# Reshaping a nanobody against a YopX domain protein

The target is a YopX domain-containing protein from Gemella, and the sequence used here may be just one domain of it. The binder is a nanobody of 120 residues.

Target sequence: MLPPKIYVKDRKKVYDVECLNFDNKTVGFHDKHGFLYLFNFEEVIFMENTGFKDKNGNNIYEGDIVKCHNKYSEIRKNVMGEYYLGYRGLVEEDLWFTNTISEVVGNIFENDFKF

Starting nanobody: QVQLQESGGGLVQAGGSLRLSCAASGSTSSIGTMGWYRQAPGKEREQVAGIFRRGYTAYADSVKGRFTISRDNDTVYLQMNSLKPEDTAVYYCAAKTRLVSEYSKSELYWGQGTQVTVSS

Numbering runs sequentially along each chain, without an antibody scheme. The site on the target includes strand residues R76 to N78, E82 to Y84, V91, E93 and D94, loop residues H69, V79, M80, W96 and F97, and a helical stretch from T98 to I101. The nanobody meets it with all three CDR loops and part of its framework.

Every structure and every shift in binding described here is computed, and none is measured. Each round changes the nanobody and compares the result with the incumbent, the best design so far.

## Round 1: K96L

With K96L in CDR3, the design ranks worse. The lysine forms salt bridges with the target's E82 and D94 and lies against its D94 and W96. Leucine keeps a hydrocarbon surface but has no charge to offer the acids, which probably explains the decline. The variant has no reliable pose, and the starting design remains the incumbent.

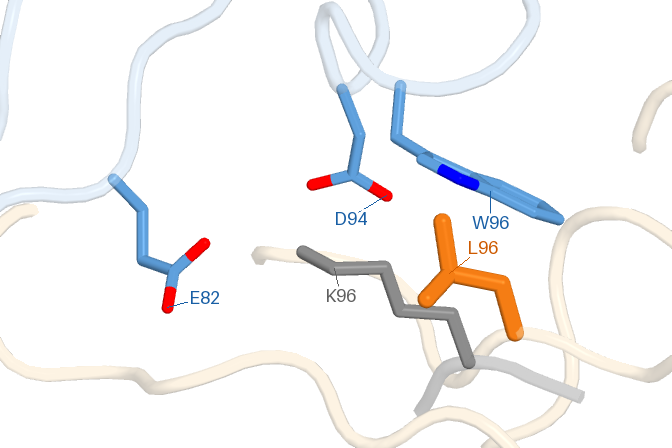
K96L beside target E82, D94 and W96, with the old side chain gray, the new one orange and target residues blue. In every panel, a dashed line is a polar contact in that particular model; only those that persist from model to model count as bonds in the text.

## Round 2: S106G

S106G, also in CDR3, improves the modelled interface greatly and becomes the incumbent. Serine and glycine both hydrogen-bond to the target's E82 through their backbone. Elsewhere, the nanobody's R54 gains salt bridges with target E92 and E93, while its F52 loses contact with target I101.

Glycine takes less room and allows more backbone conformations, so it may help the loop settle against the target. Its own unchanged contact does not explain the gain.

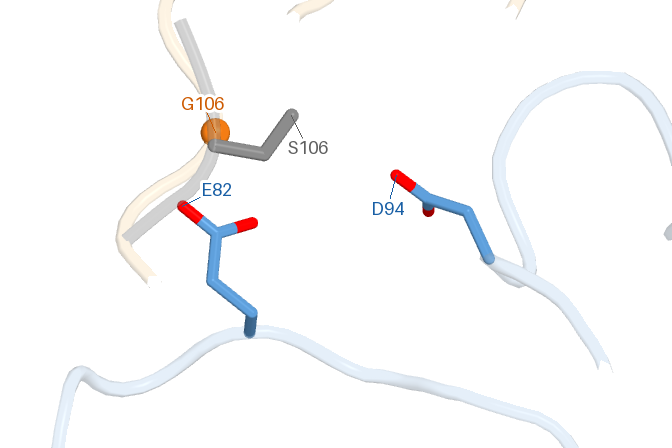
S106G with target E82 and D94.

## Round 3: L99M

The CDR3 change L99M is predicted to bind more weakly and is dropped. Leucine rests against the target's E82 and D94, and methionine extends that contact to N78, Y84 and V91. The nanobody's E102 also gains packing on target Y84.

However, nanobody S101 loses its backbone hydrogen bond to target N78, and nanobody K105 loses a salt bridge with target E82. The longer side chain seems to gain surface at the expense of nearby polar interactions.

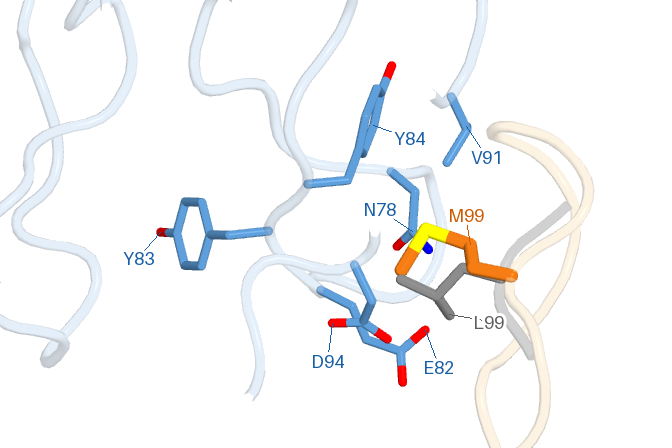
L99M among target N78, E82, Y83, Y84, V91 and D94.

## Round 4: G35W, A94W, V100Y and Y103W

Combining G35W in CDR1 with A94W, V100Y and Y103W in CDR3 gives a design that ranks far worse. In the incumbent, G35 and V100 only graze the target's F97 and V91, respectively, while A94 sits against its W96 and Y103 against its V79.

Every replacement is a larger, aromatic residue, so crowding is plausible. No dependable pose emerges, and the blame cannot be assigned to any one change.

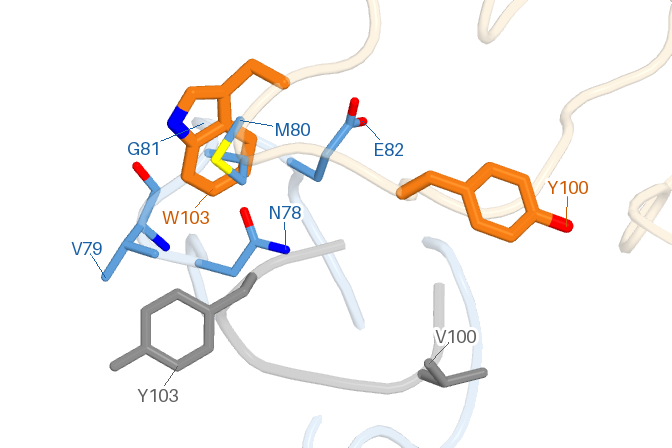
Y103W and V100Y near target N78 to E82, with the variant laid onto the earlier design's pose.

## Round 5: K96D, V100I, E102L and K105H

The modelled interface deteriorates sharply with K96D, V100I, E102L and K105H, all in CDR3. Aspartate puts a negative charge where K96 pairs with the target's E82 and D94, and histidine, mostly neutral, is a poor substitute in K105's salt bridge to E82. Leucine cannot reproduce E102's salt bridge with target R76 or its hydrogen bond to target Y84. V100I enlarges a residue with little contact.

Lost charge pairing is a likely cause, though the pose is uncertain and the changes cannot be separated.

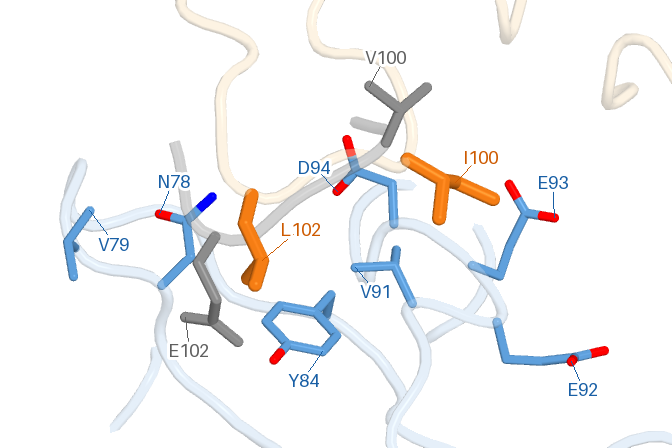
E102L and V100I near target N78, V79, Y84 and V91 to D94, with the variant laid onto the earlier design's pose.

## Round 6: L99S

L99S in CDR3 is predicted to bind much more weakly, with no convincing pose. Serine is small and polar, and probably cannot fill the space leucine occupies against the target's E82 and D94. Taken with the methionine result, this suggests that the position needs nonpolar bulk of a particular shape.

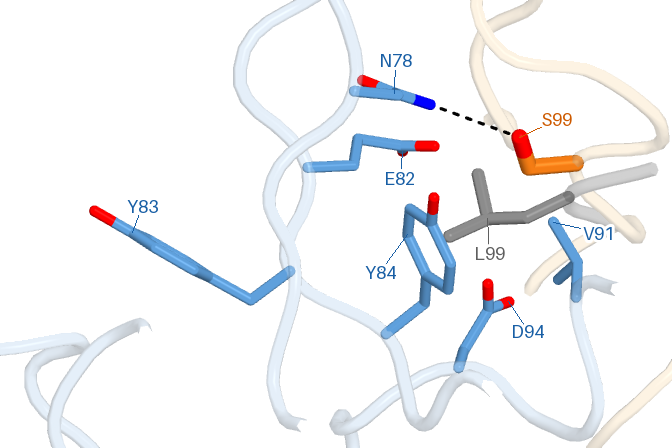
L99S among target N78, E82, Y83, Y84, V91 and D94.

## Round 7: G50K

The design carrying G50K in CDR2 ranks far worse. Glycine only brushes the target's F97, and the lysine variant cannot be placed with confidence. A long, charged side chain may find neither room nor a partner beside that aromatic ring. A residue with little contact may still be useful for the space it leaves.

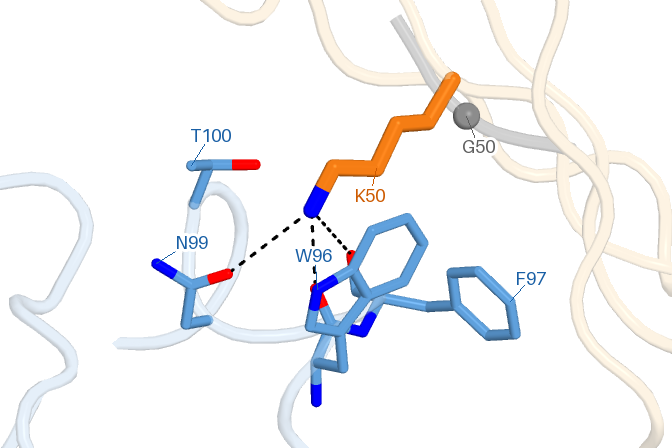
G50K near target W96, F97, N99 and T100.

## Round 8: R54K

R54K in CDR2 leaves the ranking about the same, so the incumbent stays. Arginine forms salt bridges with the target's E92 and E93 and hydrogen-bonds to the backbone of E92, whereas the shorter lysine hardly reaches either. These interactions appear to contribute little, which makes them an unlikely explanation for the gain in round 2.

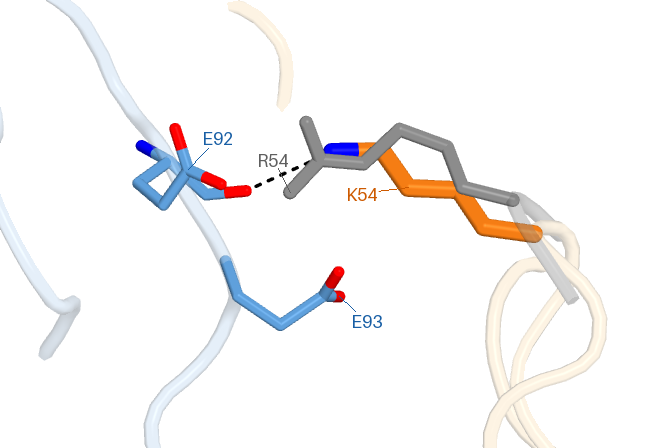
R54K with target E92 and E93.

## Round 9: Y59H

Predicted binding is essentially unchanged by Y59H in CDR2, and it is not kept. Both rings make only glancing contact with the target's T100 and I101. The position lies at the edge of the interface, where a smaller, more polar ring presumably has little to gain or lose.

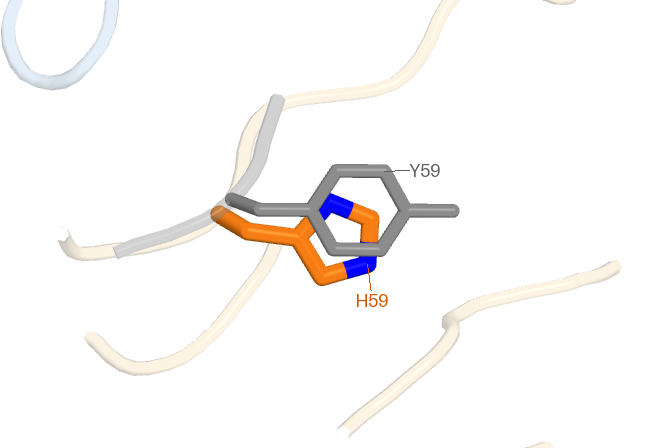
Y59H, with no target residue close enough to be drawn.

## Round 10: G106Y

With G106Y in CDR3, the modelled interface deteriorates severely. Glycine hydrogen-bonds through its backbone to the target's E82, but the tyrosine variant has no trustworthy pose. A large ring may obstruct that close approach or restrict the loop's shape, consistent with glycine's advantage over serine.

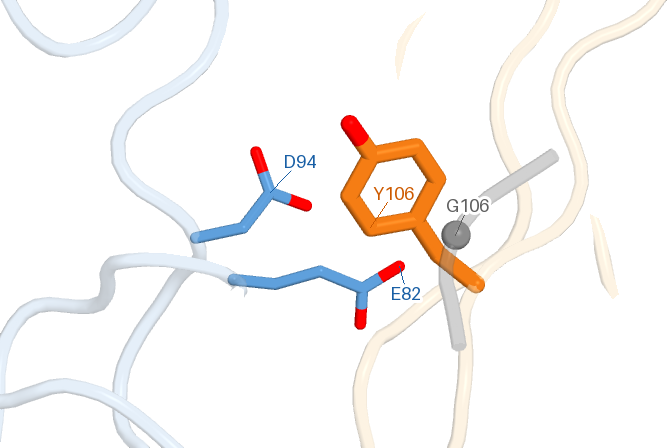
G106Y with target E82 and D94.

## Round 11: A58P

A58P in CDR2 ranks level with the incumbent and is set aside. Alanine touches the target's I101, and proline reaches both I101 and F97. Meanwhile, the nanobody's T33 loses its contact with target F97. The nonpolar ring is tolerated, but it seems to redistribute the packing without improving it.

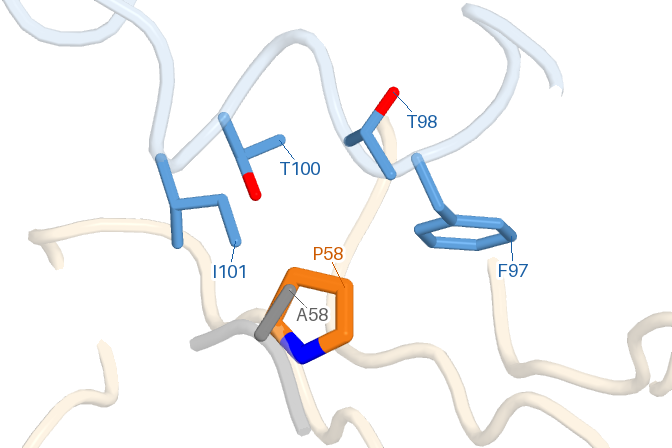
A58P beside target F97, T98, T100 and I101.

## Round 12: A95T, K96T, S104D and K105R

Together, the CDR3 changes A95T, K96T, S104D and K105R are predicted to bind far more weakly, and no reliable pose is found. In the incumbent, A95 skims the target's W96, S104 makes a backbone hydrogen bond to its N78, and K105 contacts its M80 and E82.

K105R preserves charge, but K96T removes a partner for target E82 and D94, and S104D adds an acid to a loop facing acids. Losing K96 is a reasonable suspect given round 1, though this combination does not isolate it.

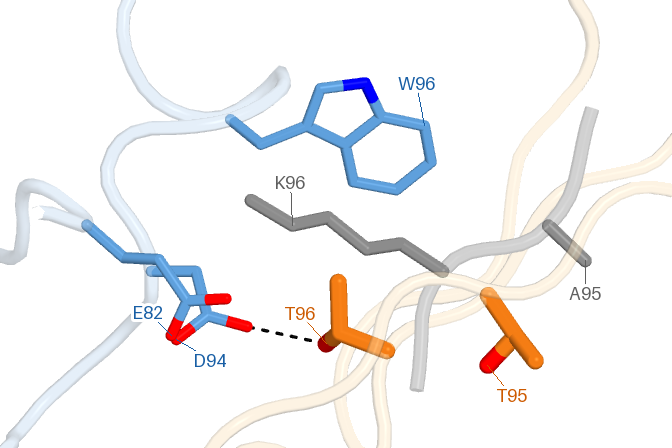
K96T and A95T with target E82, D94 and W96.

## Round 13: Y56N

Y56N in CDR2 makes no appreciable difference to the ranking and is not carried forward. Tyrosine lies against the target's H69, which the smaller asparagine scarcely touches. Nanobody F52 loses packing on target E93, and nanobody R54 loses its salt bridges to E92 and E93, while nanobody E102 gains packing on target Y84. As in round 8, the contacts along this edge look dispensable.

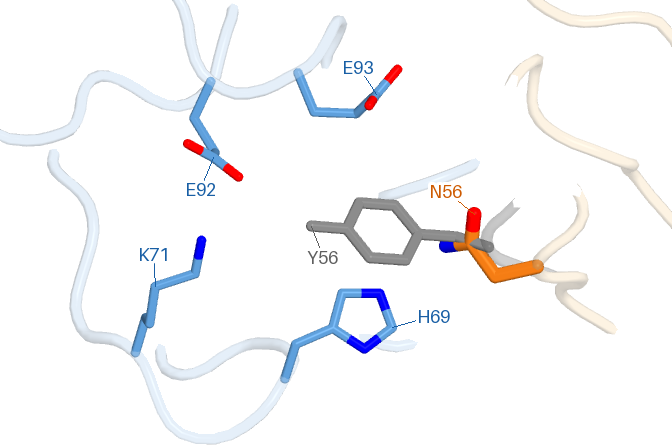
Y56N near target H69, K71, E92 and E93.

## Round 14: G106H

G106H in CDR3 ranks far below the incumbent. Glycine's backbone hydrogen bond to the target's E82 cannot be confirmed with histidine, because the pose is uncertain. Serine, tyrosine and histidine all fare much worse than glycine here, suggesting that the loop is best served by having no side chain at this position.

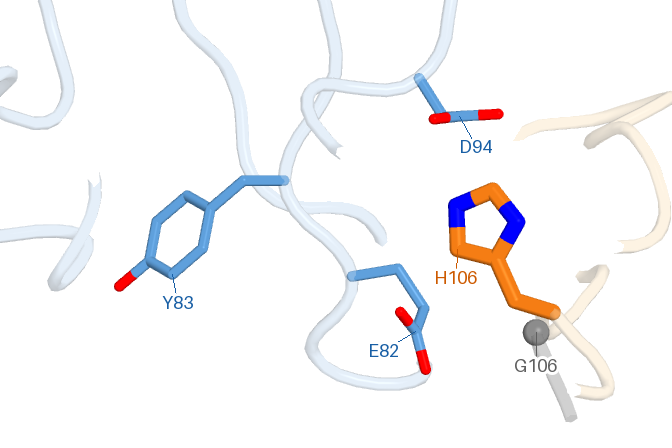
G106H with target E82, Y83 and D94.

## Round 15: T33I

The modelled interface improves with T33I in CDR1, making this the new incumbent. Both residues pack against the target's W96 and F97, and the nanobody's Y56 now also touches target I101. Isoleucine keeps threonine's branched shape but replaces the hydroxyl with a larger hydrocarbon group, probably a better match for these aromatic rings.

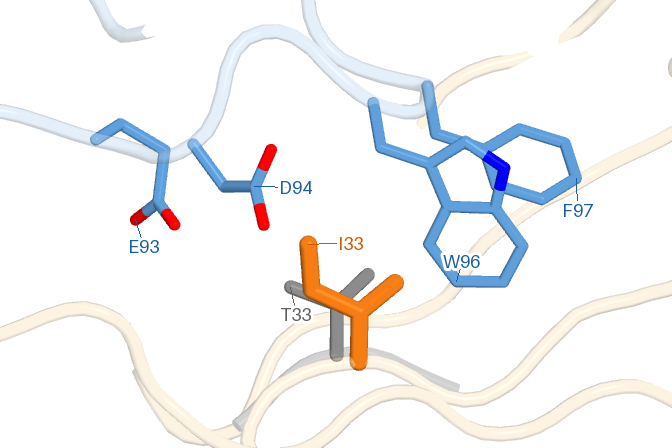
T33I beside target E93, D94, W96 and F97.

## Round 16: M34Y, F52W, R53K and A58G

Adding M34Y in CDR1 and F52W, R53K and A58G in CDR2 gives a design predicted to bind more tightly, and it takes over as the incumbent. Tryptophan at 52 keeps phenylalanine's contacts with the target's E93, F97 and T98 and also reaches I101. Positions 34 and 53 have no consistent target contact before or after, and 58 remains marginal. Nanobody Y56 loses its hydrogen bond to target E93 and its packing on E93 and I101.

The broader ring at 52 is a plausible contributor, but no variant separates it from the other changes.

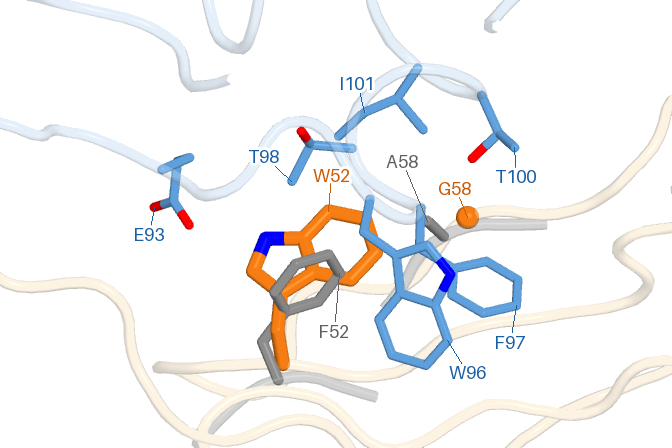
F52W and A58G near target E93, W96, F97, T98, T100 and I101.

## What the predictions favor

The best design is that of round 16, carrying T33I, M34Y, F52W, R53K, A58G and S106G. It ranks far better than the start and has a confidently modelled interface.

Final nanobody: QVQLQESGGGLVQAGGSLRLSCAASGSTSSIGIYGWYRQAPGKEREQVAGIWKRGYTGYADSVKGRFTISRDNDTVYLQMNSLKPEDTAVYYCAAKTRLVSEYSKGELYWGQGTQVTVSS

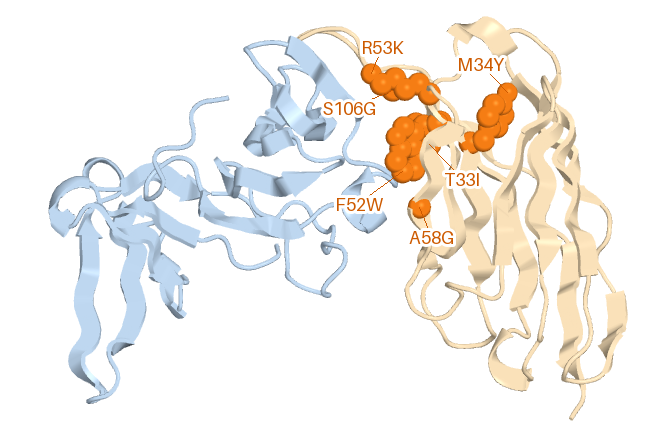
The final complex, with the target pale blue, the binder pale orange and side chains that differ from the start as orange spheres.

Around the target's W96 and F97, the predictions favor close nonpolar packing. Nanobody I33 and framework Y37 contact both rings, A94 and L108 flank W96, and Q47 and W52 meet F97. Of these, only isoleucine at 33 is supported by a change made alone.

At the target's E82 and D94, the predictions favor lysine at nanobody position 96, leucine at 99 and glycine at 106. The intervening CDR3 residues hold target N78 and V79 through backbone hydrogen bonds, and the E102 side chain bonds to target Y84. Nanobody positions 54, 56, 58 and 59 tolerate the replacements tried, without benefit when changed singly.

The changes to avoid are removing the positive charge at 96, lengthening or shrinking the leucine at 99, placing lysine at 50, adding a side chain at 106, and crowding several large rings into the interface at once.